Minibinder mutations against a DUF1617 family protein

The target was a DUF1617 family protein from Bacilli.

Target sequence: MLKIKNEDLVDMINFLKEFELPPKISRIRTKLCKLIQVKVDELYHDEVELLGRYGKKDEDGNLVQHDGNFSLIPETAMEYHKEKADLLNEDTFINTTELQDKLLFLIAGFEESTVALAGKEAEMLDLLLEQLETEVG

Starting minibinder sequence: GVKLRVEQLLGGTNKYTAIATSENVTVLIEIDKNTATLYIISKDGEVEEYTFEADSSNAIFEESMDIIYYYKDILEALQ

The two are predicted to dock like this:
């Protein structure tokens, strides 16, 4: 399994989607993105569950939001932050059994790339390669 | 009176906005990880900006909430 912190899931899937790879390697990357997307969706549902306890609600009991930004009850916003921070610091595990035979090709695709990376993209690649190498090793 | 909001962007982010709004002044704090930026915005277009940081996201959030409530009280007293 790949071990990825919840706080890295969105940056990781965005990195993977945008990284240039040859067609055969790109198909492997696309399958990995689908597995990660399941966990991104689970994280989103967990965040909404927290908002059910800490979010400001209108007269109909619906969460108050503006352009995707949810309002918090100010008096308990610190408690929300602490629980959100704990959630984001948790590890999630990506089951790669269906890709196991292909992970070495994916690693090779990244290592053979001539794309220069910096910042968040370089950070995400380092995290991903460490997990992939551990999984195949 | 003075209206207070705290907002969170969904999607695995650690970013918040705390806002205290009076008739003539808006005080806004943007919180991003261990850094926050305080804006004091007058109705007539004057903007003051102050950036600060802390050792942890919990510390910056706590300091930001202390600051926004402090300004809420000041703005209410000026009504």

Every structure and outcome below was a computed prediction of the interface, and none was measured in a laboratory.

Variant 1. The starting binder, serving as the template, received two mutations: G to A at position 12 and F to W at position 61. G12, in a loop, had made a backbone hydrogen bond to target E47, while F61, in the first helix, had rested against target A77, M78 and H81. The variant was far inferior by the score and was dropped. It could not be placed on the target with confidence, so there were no new contacts to interpret. Either larger side chain may have been hard to accommodate, but their effects could not be separated.

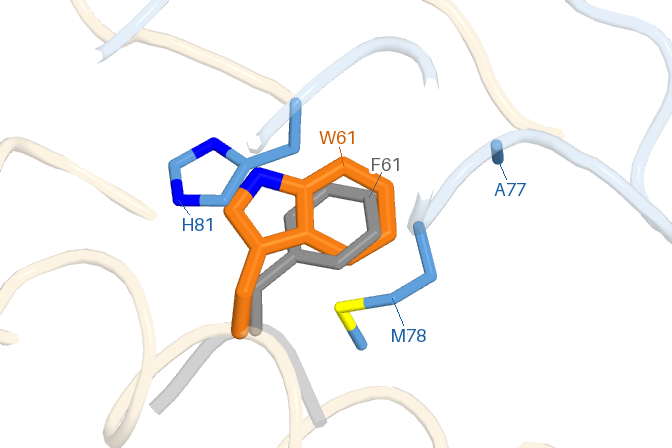
F to W at binder position 61 beside target A77, M78 and H81, with the old side chain in gray, the new one in orange and target residues in blue. These views use one predicted model apiece and draw its polar contacts as dashes; the description keeps to bonds found in a majority of the models.

Variant 2. L to A at position 9 was paired with E to Q at position 62. In the template, L9 on the first strand lay against target N69, and E62 on the helix against target M78. By the score this pair was superior, and the variant became the template. A9 only grazed target G68, N69 and K84, and Q62 only grazed M78, so the contacts offered no clear explanation. Trimming a poorly buried leucine or removing a negative charge could have helped, but neither mutation was tested alone.

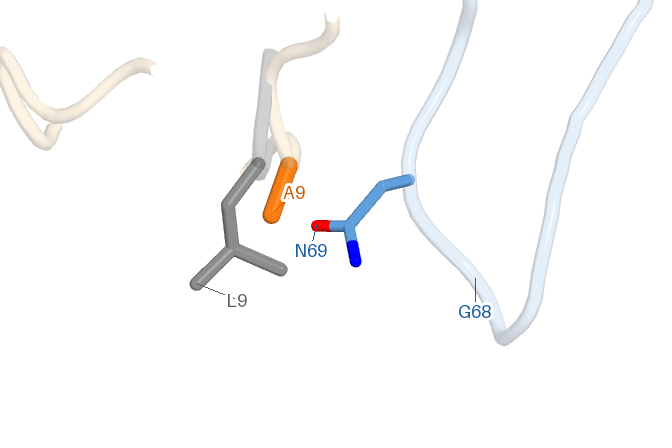
L to A at binder position 9, with target G68 and N69.

Variant 3. The mutation was N to F at position 58, a helix site where the asparagine touched target M78 and hydrogen-bonded to target H81. The score was about level, and the template was kept. F58 lay against both residues, and binder Q62 settled onto M78. However, the hydrogen bonds to H81 from binder positions 58 and 16 were gone, as was the contact of binder N14 with target L88. The added nonpolar contact may have roughly offset these losses.

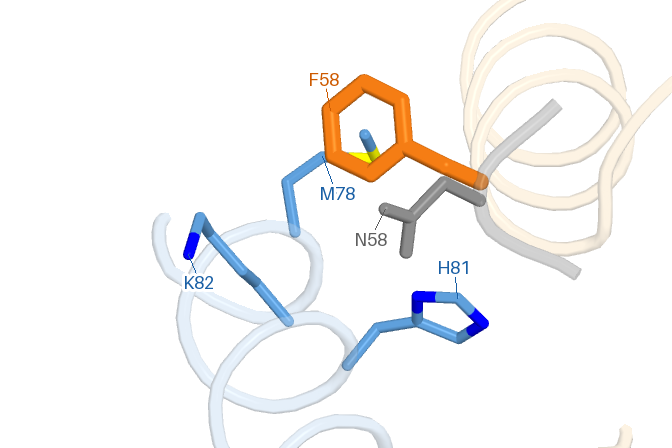
N to F at binder position 58, with target M78, H81 and K82.

Variant 4. In the loop after the binder's first strand, N to L at position 14 replaced a residue that leaned on target L88. This variant proved superior by the score and took over as the template. L14 reached target H81, K84 and A85 as well as L88, although binder E7 lost a hydrogen bond to target H66. These four residues lined one face of a target helix, and leucine probably covered their nonpolar portions better than a small polar amide could.

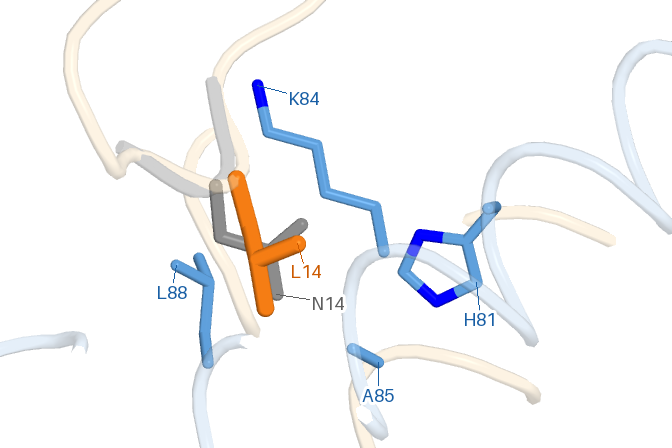
N to L at binder position 14, with target H81, K84, A85 and L88.

Variant 5. F to Y at position 61 added a hydroxyl to the binder ring that sat against target A77, M78 and H81. The result was far inferior by the score, and the template stood. Y61 kept those neighbors and formed a hydrogen bond to the backbone of A77. Elsewhere, binder V6 came away from target P74, binder L14 from target H81, and binder N58 from target M78. Making room for the hydroxyl may have shifted the binder at a cost that the new hydrogen bond did not repay.

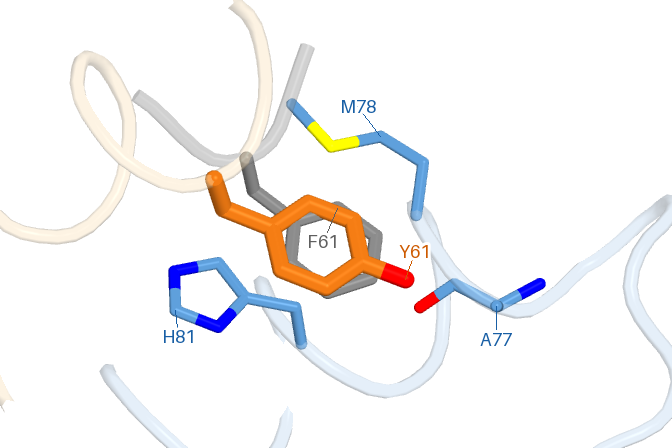
F to Y at binder position 61, with target A77, M78 and H81.

Variant 6. Two helix mutations came together, N to L at position 58 and F to Y at position 61. Binder N58 had touched target M78 and hydrogen-bonded to H81, and binder F61 had contacted target A77, M78 and H81. Far inferior by the score, the combination was discarded. L58 met target H81 and K82, with neither the hydrogen bond nor the M78 contact. Y61 again bonded to the A77 backbone, and binder V6 and L14 again lost target P74 and H81, respectively. Since tyrosine alone had caused a large drop, the leucine's own effect remained unclear.

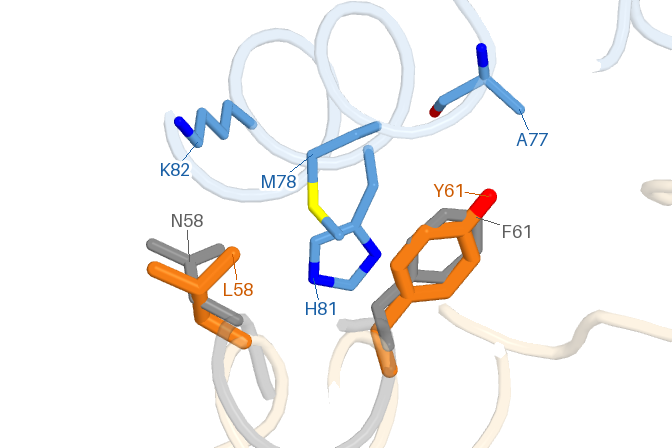
F to Y at binder position 61 and N to L at position 58, with target A77, M78, H81 and K82.

Variant 7. Q to V at position 8 altered the binder's first strand. The glutamine had paired through its backbone with target F70, and had both touched and hydrogen-bonded to target Y80 and K84. Valine was superior by the score, and this variant became the template. V8 preserved the backbone pairing and nestled against target L72 and Y80, while the bonds to Y80 and K84 disappeared and binder E7 lost contact with target N69. A branched nonpolar residue that favors strand conformations probably suited this site better than a flexible polar one, whose hydrogen bonds must compete with water.

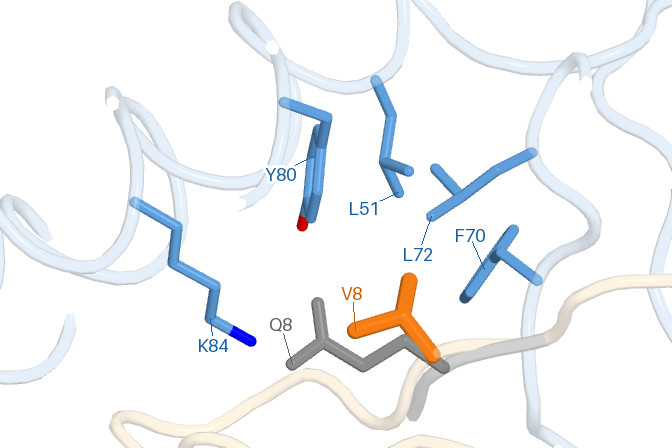
Q to V at binder position 8, with target L51, F70, L72, Y80 and K84.

Variant 8. This variant combined T to Y at position 13 with F to Y at position 61. The backbone of binder loop residue T13 had bonded to target K84, and binder F61 had lain against target A77, M78 and H81. The score marked it as far inferior, and neither mutation was kept. Y13 retained the backbone bond, reached target V10 and D11, and hydrogen-bonded to D11. Y61 kept the ring's usual neighbors, but binder N58 lost target M78. Given variant 5, position 61 was the likelier cause, and the added contacts of Y13 did not rescue the design.

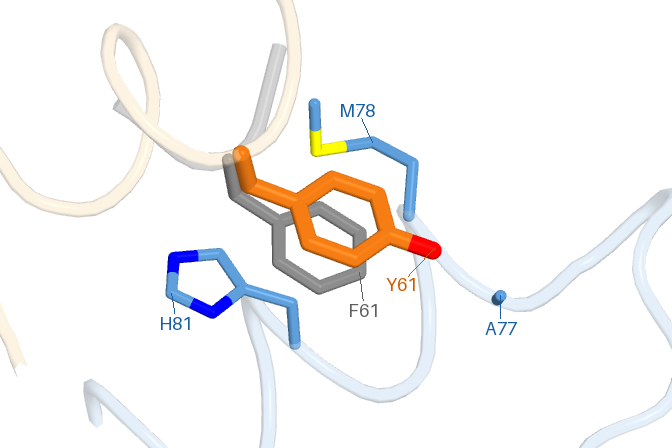
F to Y at binder position 61, shown against target A77, M78 and H81.

Variant 9. On the binder's second strand, Y to N at position 16 replaced a ring that contacted target L72, Y80 and H81 and hydrogen-bonded to H81. It was inferior by the score, leaving the template in place. N16 made only glancing contact with H81, binder N58 lost its hydrogen bond to that residue, and the salt bridge from binder K33 to target E7 disappeared. Binder L4, V6 and V8 gained contacts with target P74, A77 and F70, respectively. These apparently could not make up for the space left by the ring.

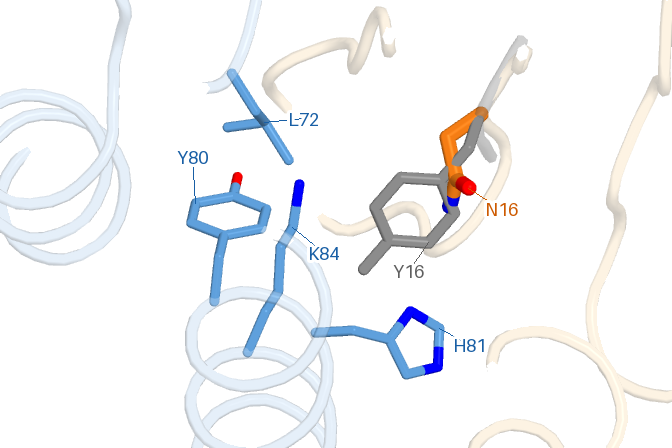
Y to N at binder position 16, with target L72, Y80, H81 and K84.

Variant 10. Y to F at position 16 removed the hydroxyl from the same tyrosine, which touched target L72, Y80 and H81 and bonded to H81. By the score the variant was comparable to the template, which was retained. F16 held all the ring contacts without the hydrogen bond, while target H81 also lost its contact with binder L14 and a hydrogen bond from binder S57. Together with variant 9, this suggested that the aromatic ring mattered more than its hydroxyl.

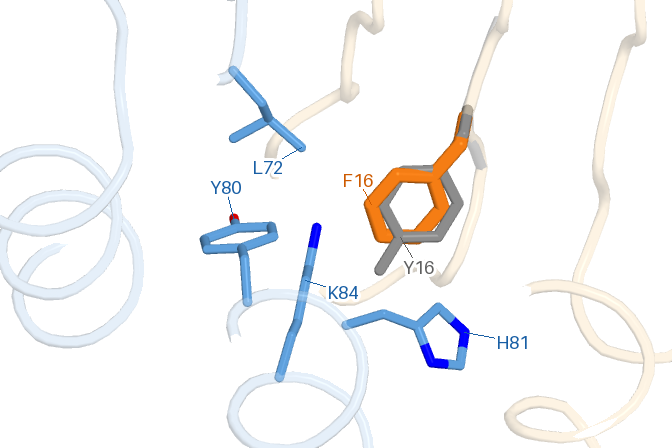
Y to F at binder position 16, with target L72, Y80, H81 and K84.

Variant 11. E to K at position 63 reversed the charge of a binder helix residue that had no consistent contact with the target. The score was essentially unchanged, and the mutation was not adopted. K63 found no lasting partner on the target either. The site was probably too far from the interface for its charge to matter.

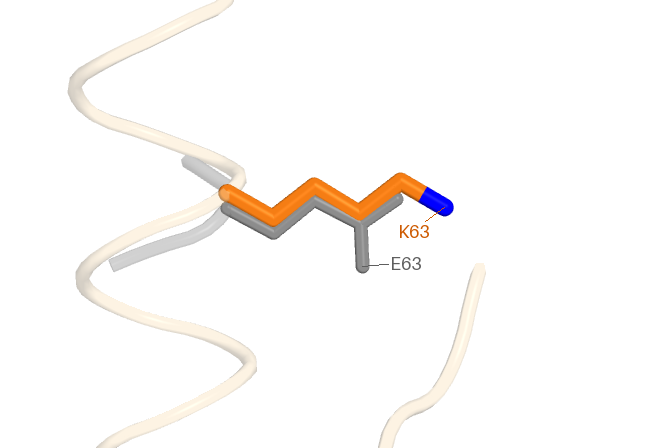
E to K at binder position 63, with no target residue near enough to be drawn.

Variant 12. L to I at position 14 accompanied Q to A at position 62. In the template, L14 covered target H81, K84, A85 and L88, and Q62 now rested on target M78. The two designs were about even by the score, so the template stayed. I14 contacted just H81 and L88, and A62 scarcely reached M78. Binder L4 gained target P74, while binder K33 lost its salt bridge to target E7. Isoleucine seemed to preserve enough nonpolar cover, and a long side chain at position 62 seemed dispensable, though opposing effects could have canceled.

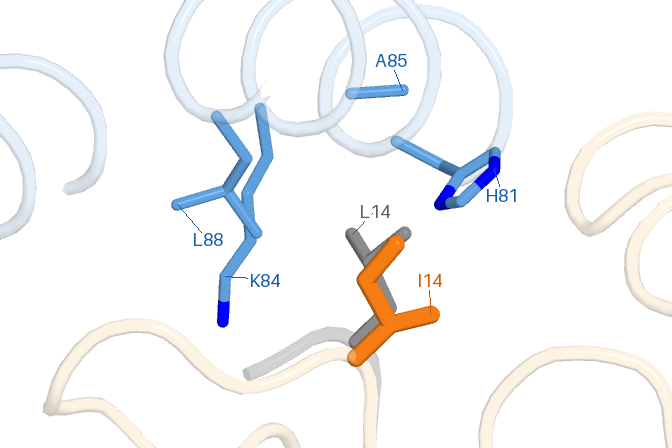
L to I at binder position 14, with target H81, K84, A85 and L88.

Variant 13. The mutation L to R at position 10 changed a binder loop residue seated among target Y44, E47, L51 and F70. Arginine was inferior by the score and was not carried forward. R10 still touched E47 and F70 but no longer Y44 or L51, and the backbone of binder G12 lost its hydrogen bond to E47. No salt bridge appeared despite the nearby glutamate. This largely hydrophobic patch probably favored a compact nonpolar side chain, which may also have helped position the loop.

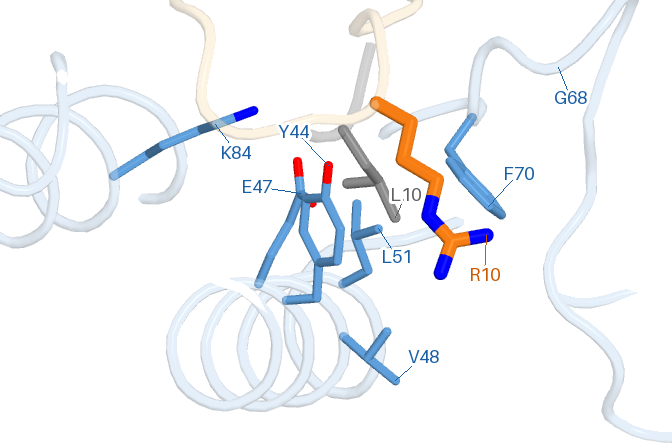
L to R at binder position 10, with target Y44, E47, V48, L51, G68, F70 and K84.

Variant 14. The first strand received R to E at position 5 and E to L at position 7. Binder R5 had only brushed target H66, and binder E7 had lain against target F70. Neither superior nor inferior by the score, the variant did not replace the template. E5 likewise only brushed H66, while L7 contacted target H66 and S71. Binder L4 and V8 picked up target P74 and F70, respectively. The extra contacts brought no evident benefit, perhaps because the two mutated side chains lay at the rim of the interface.

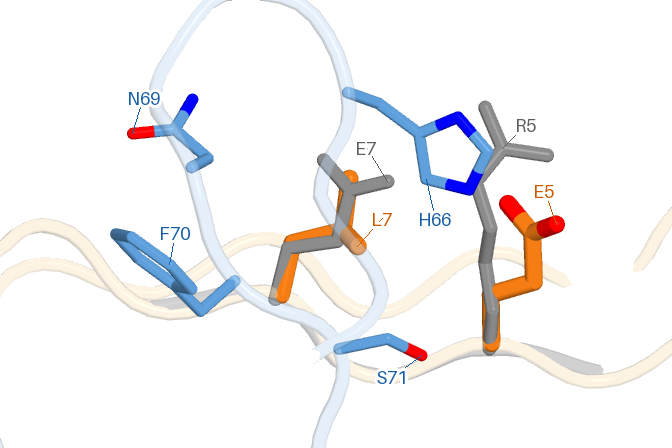
E to L at binder position 7 and R to E at position 5, with target H66, N69, F70 and S71.

Variant 15. R to L at position 5 was tried with A to P at position 9. In the template, R5 made faint contact with target H66, and the backbone of A9 hydrogen-bonded to target K84. The pair came out inferior by the score and was set aside. L5 skimmed target K56 and S71, and P9 kept the backbone bond. Binder L10 traded target Y44 and L51 for V48, while binder L4 and E7 gained target P74 and N69, respectively. Proline's rigid backbone may have displaced the neighboring L10, which lost the same partners as arginine had in variant 13, but a role for L5 could not be excluded.

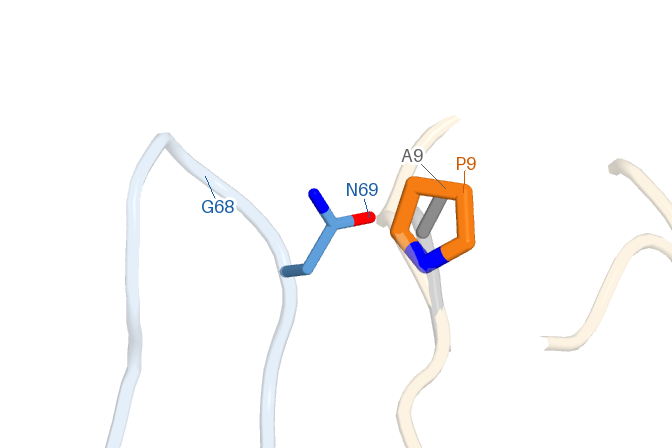
A to P at binder position 9, with target G68 and N69.

Variant 16. F to Y at position 61 was made alone on the template carrying V8, where F61 still contacted target A77, M78 and H81. By the score it was far inferior, and the template was unchanged. Y61 kept those contacts and bonded to the A77 backbone, while binder N58 lost target M78. That contact from position 58 was missing in every variant containing Y61, consistent with the hydroxyl disturbing how the binder's helix sat on the target.

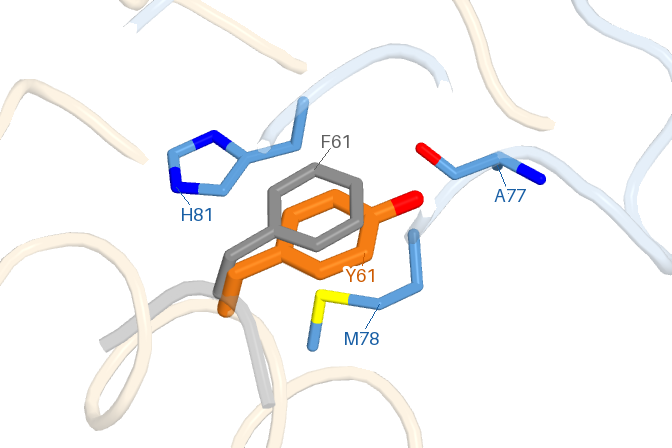
F to Y at binder position 61, beside target A77, M78 and H81.

The best design overall was variant 7, which was far superior to the starting binder by the score and had a confidently predicted interface. It carried Q to V at position 8, L to A at position 9, N to L at position 14 and E to Q at position 62.

Final minibinder sequence: GVKLRVEVALGGTLKYTAIATSENVTVLIEIDKNTATLYIISKDGEVEEYTFEADSSNAIFQESMDIIYYYKDILEALQ

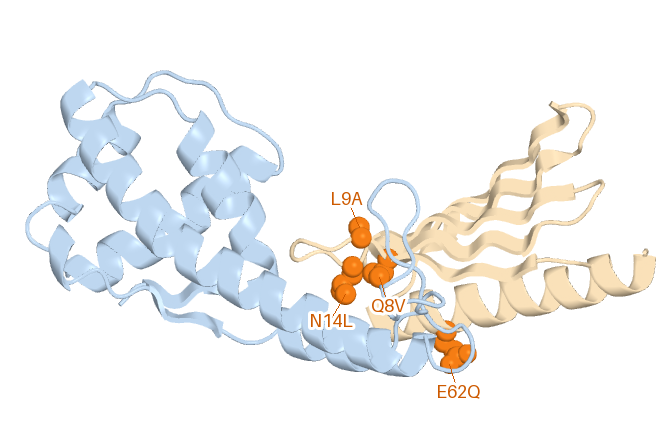
The whole final complex, with the target in pale blue, the binder in pale orange and the side chains that differ from the start as orange spheres.

For this target, the predictions favored a binder that combined backbone hydrogen bonds with closely fitted nonpolar side chains. Binder V6 and V8 paired with the backbone of target L72 and F70. The backbones of binder G11 and G12 bonded to target E47, and those of binder A9 and T13 to target K84. Around this framework, the preferred side chains were valine at position 8 against target L72 and Y80, leucine at position 10 against target Y44, L51 and F70, and leucine or possibly isoleucine at position 14 along the target helix from H81 to L88.

The predictions also favored an aromatic ring at binder position 16, either tyrosine or phenylalanine, and specifically phenylalanine at position 61 against target A77, M78 and H81. Binder positions 5, 7, 58, 62 and 63 each tolerated at least one substitution with little change. The clearest mutation to avoid was tyrosine at position 61, followed by arginine at position 10 and asparagine at position 16. Proline at position 9, alanine at position 12 and tryptophan at position 61 were also suspect, although each was seen only alongside another mutation.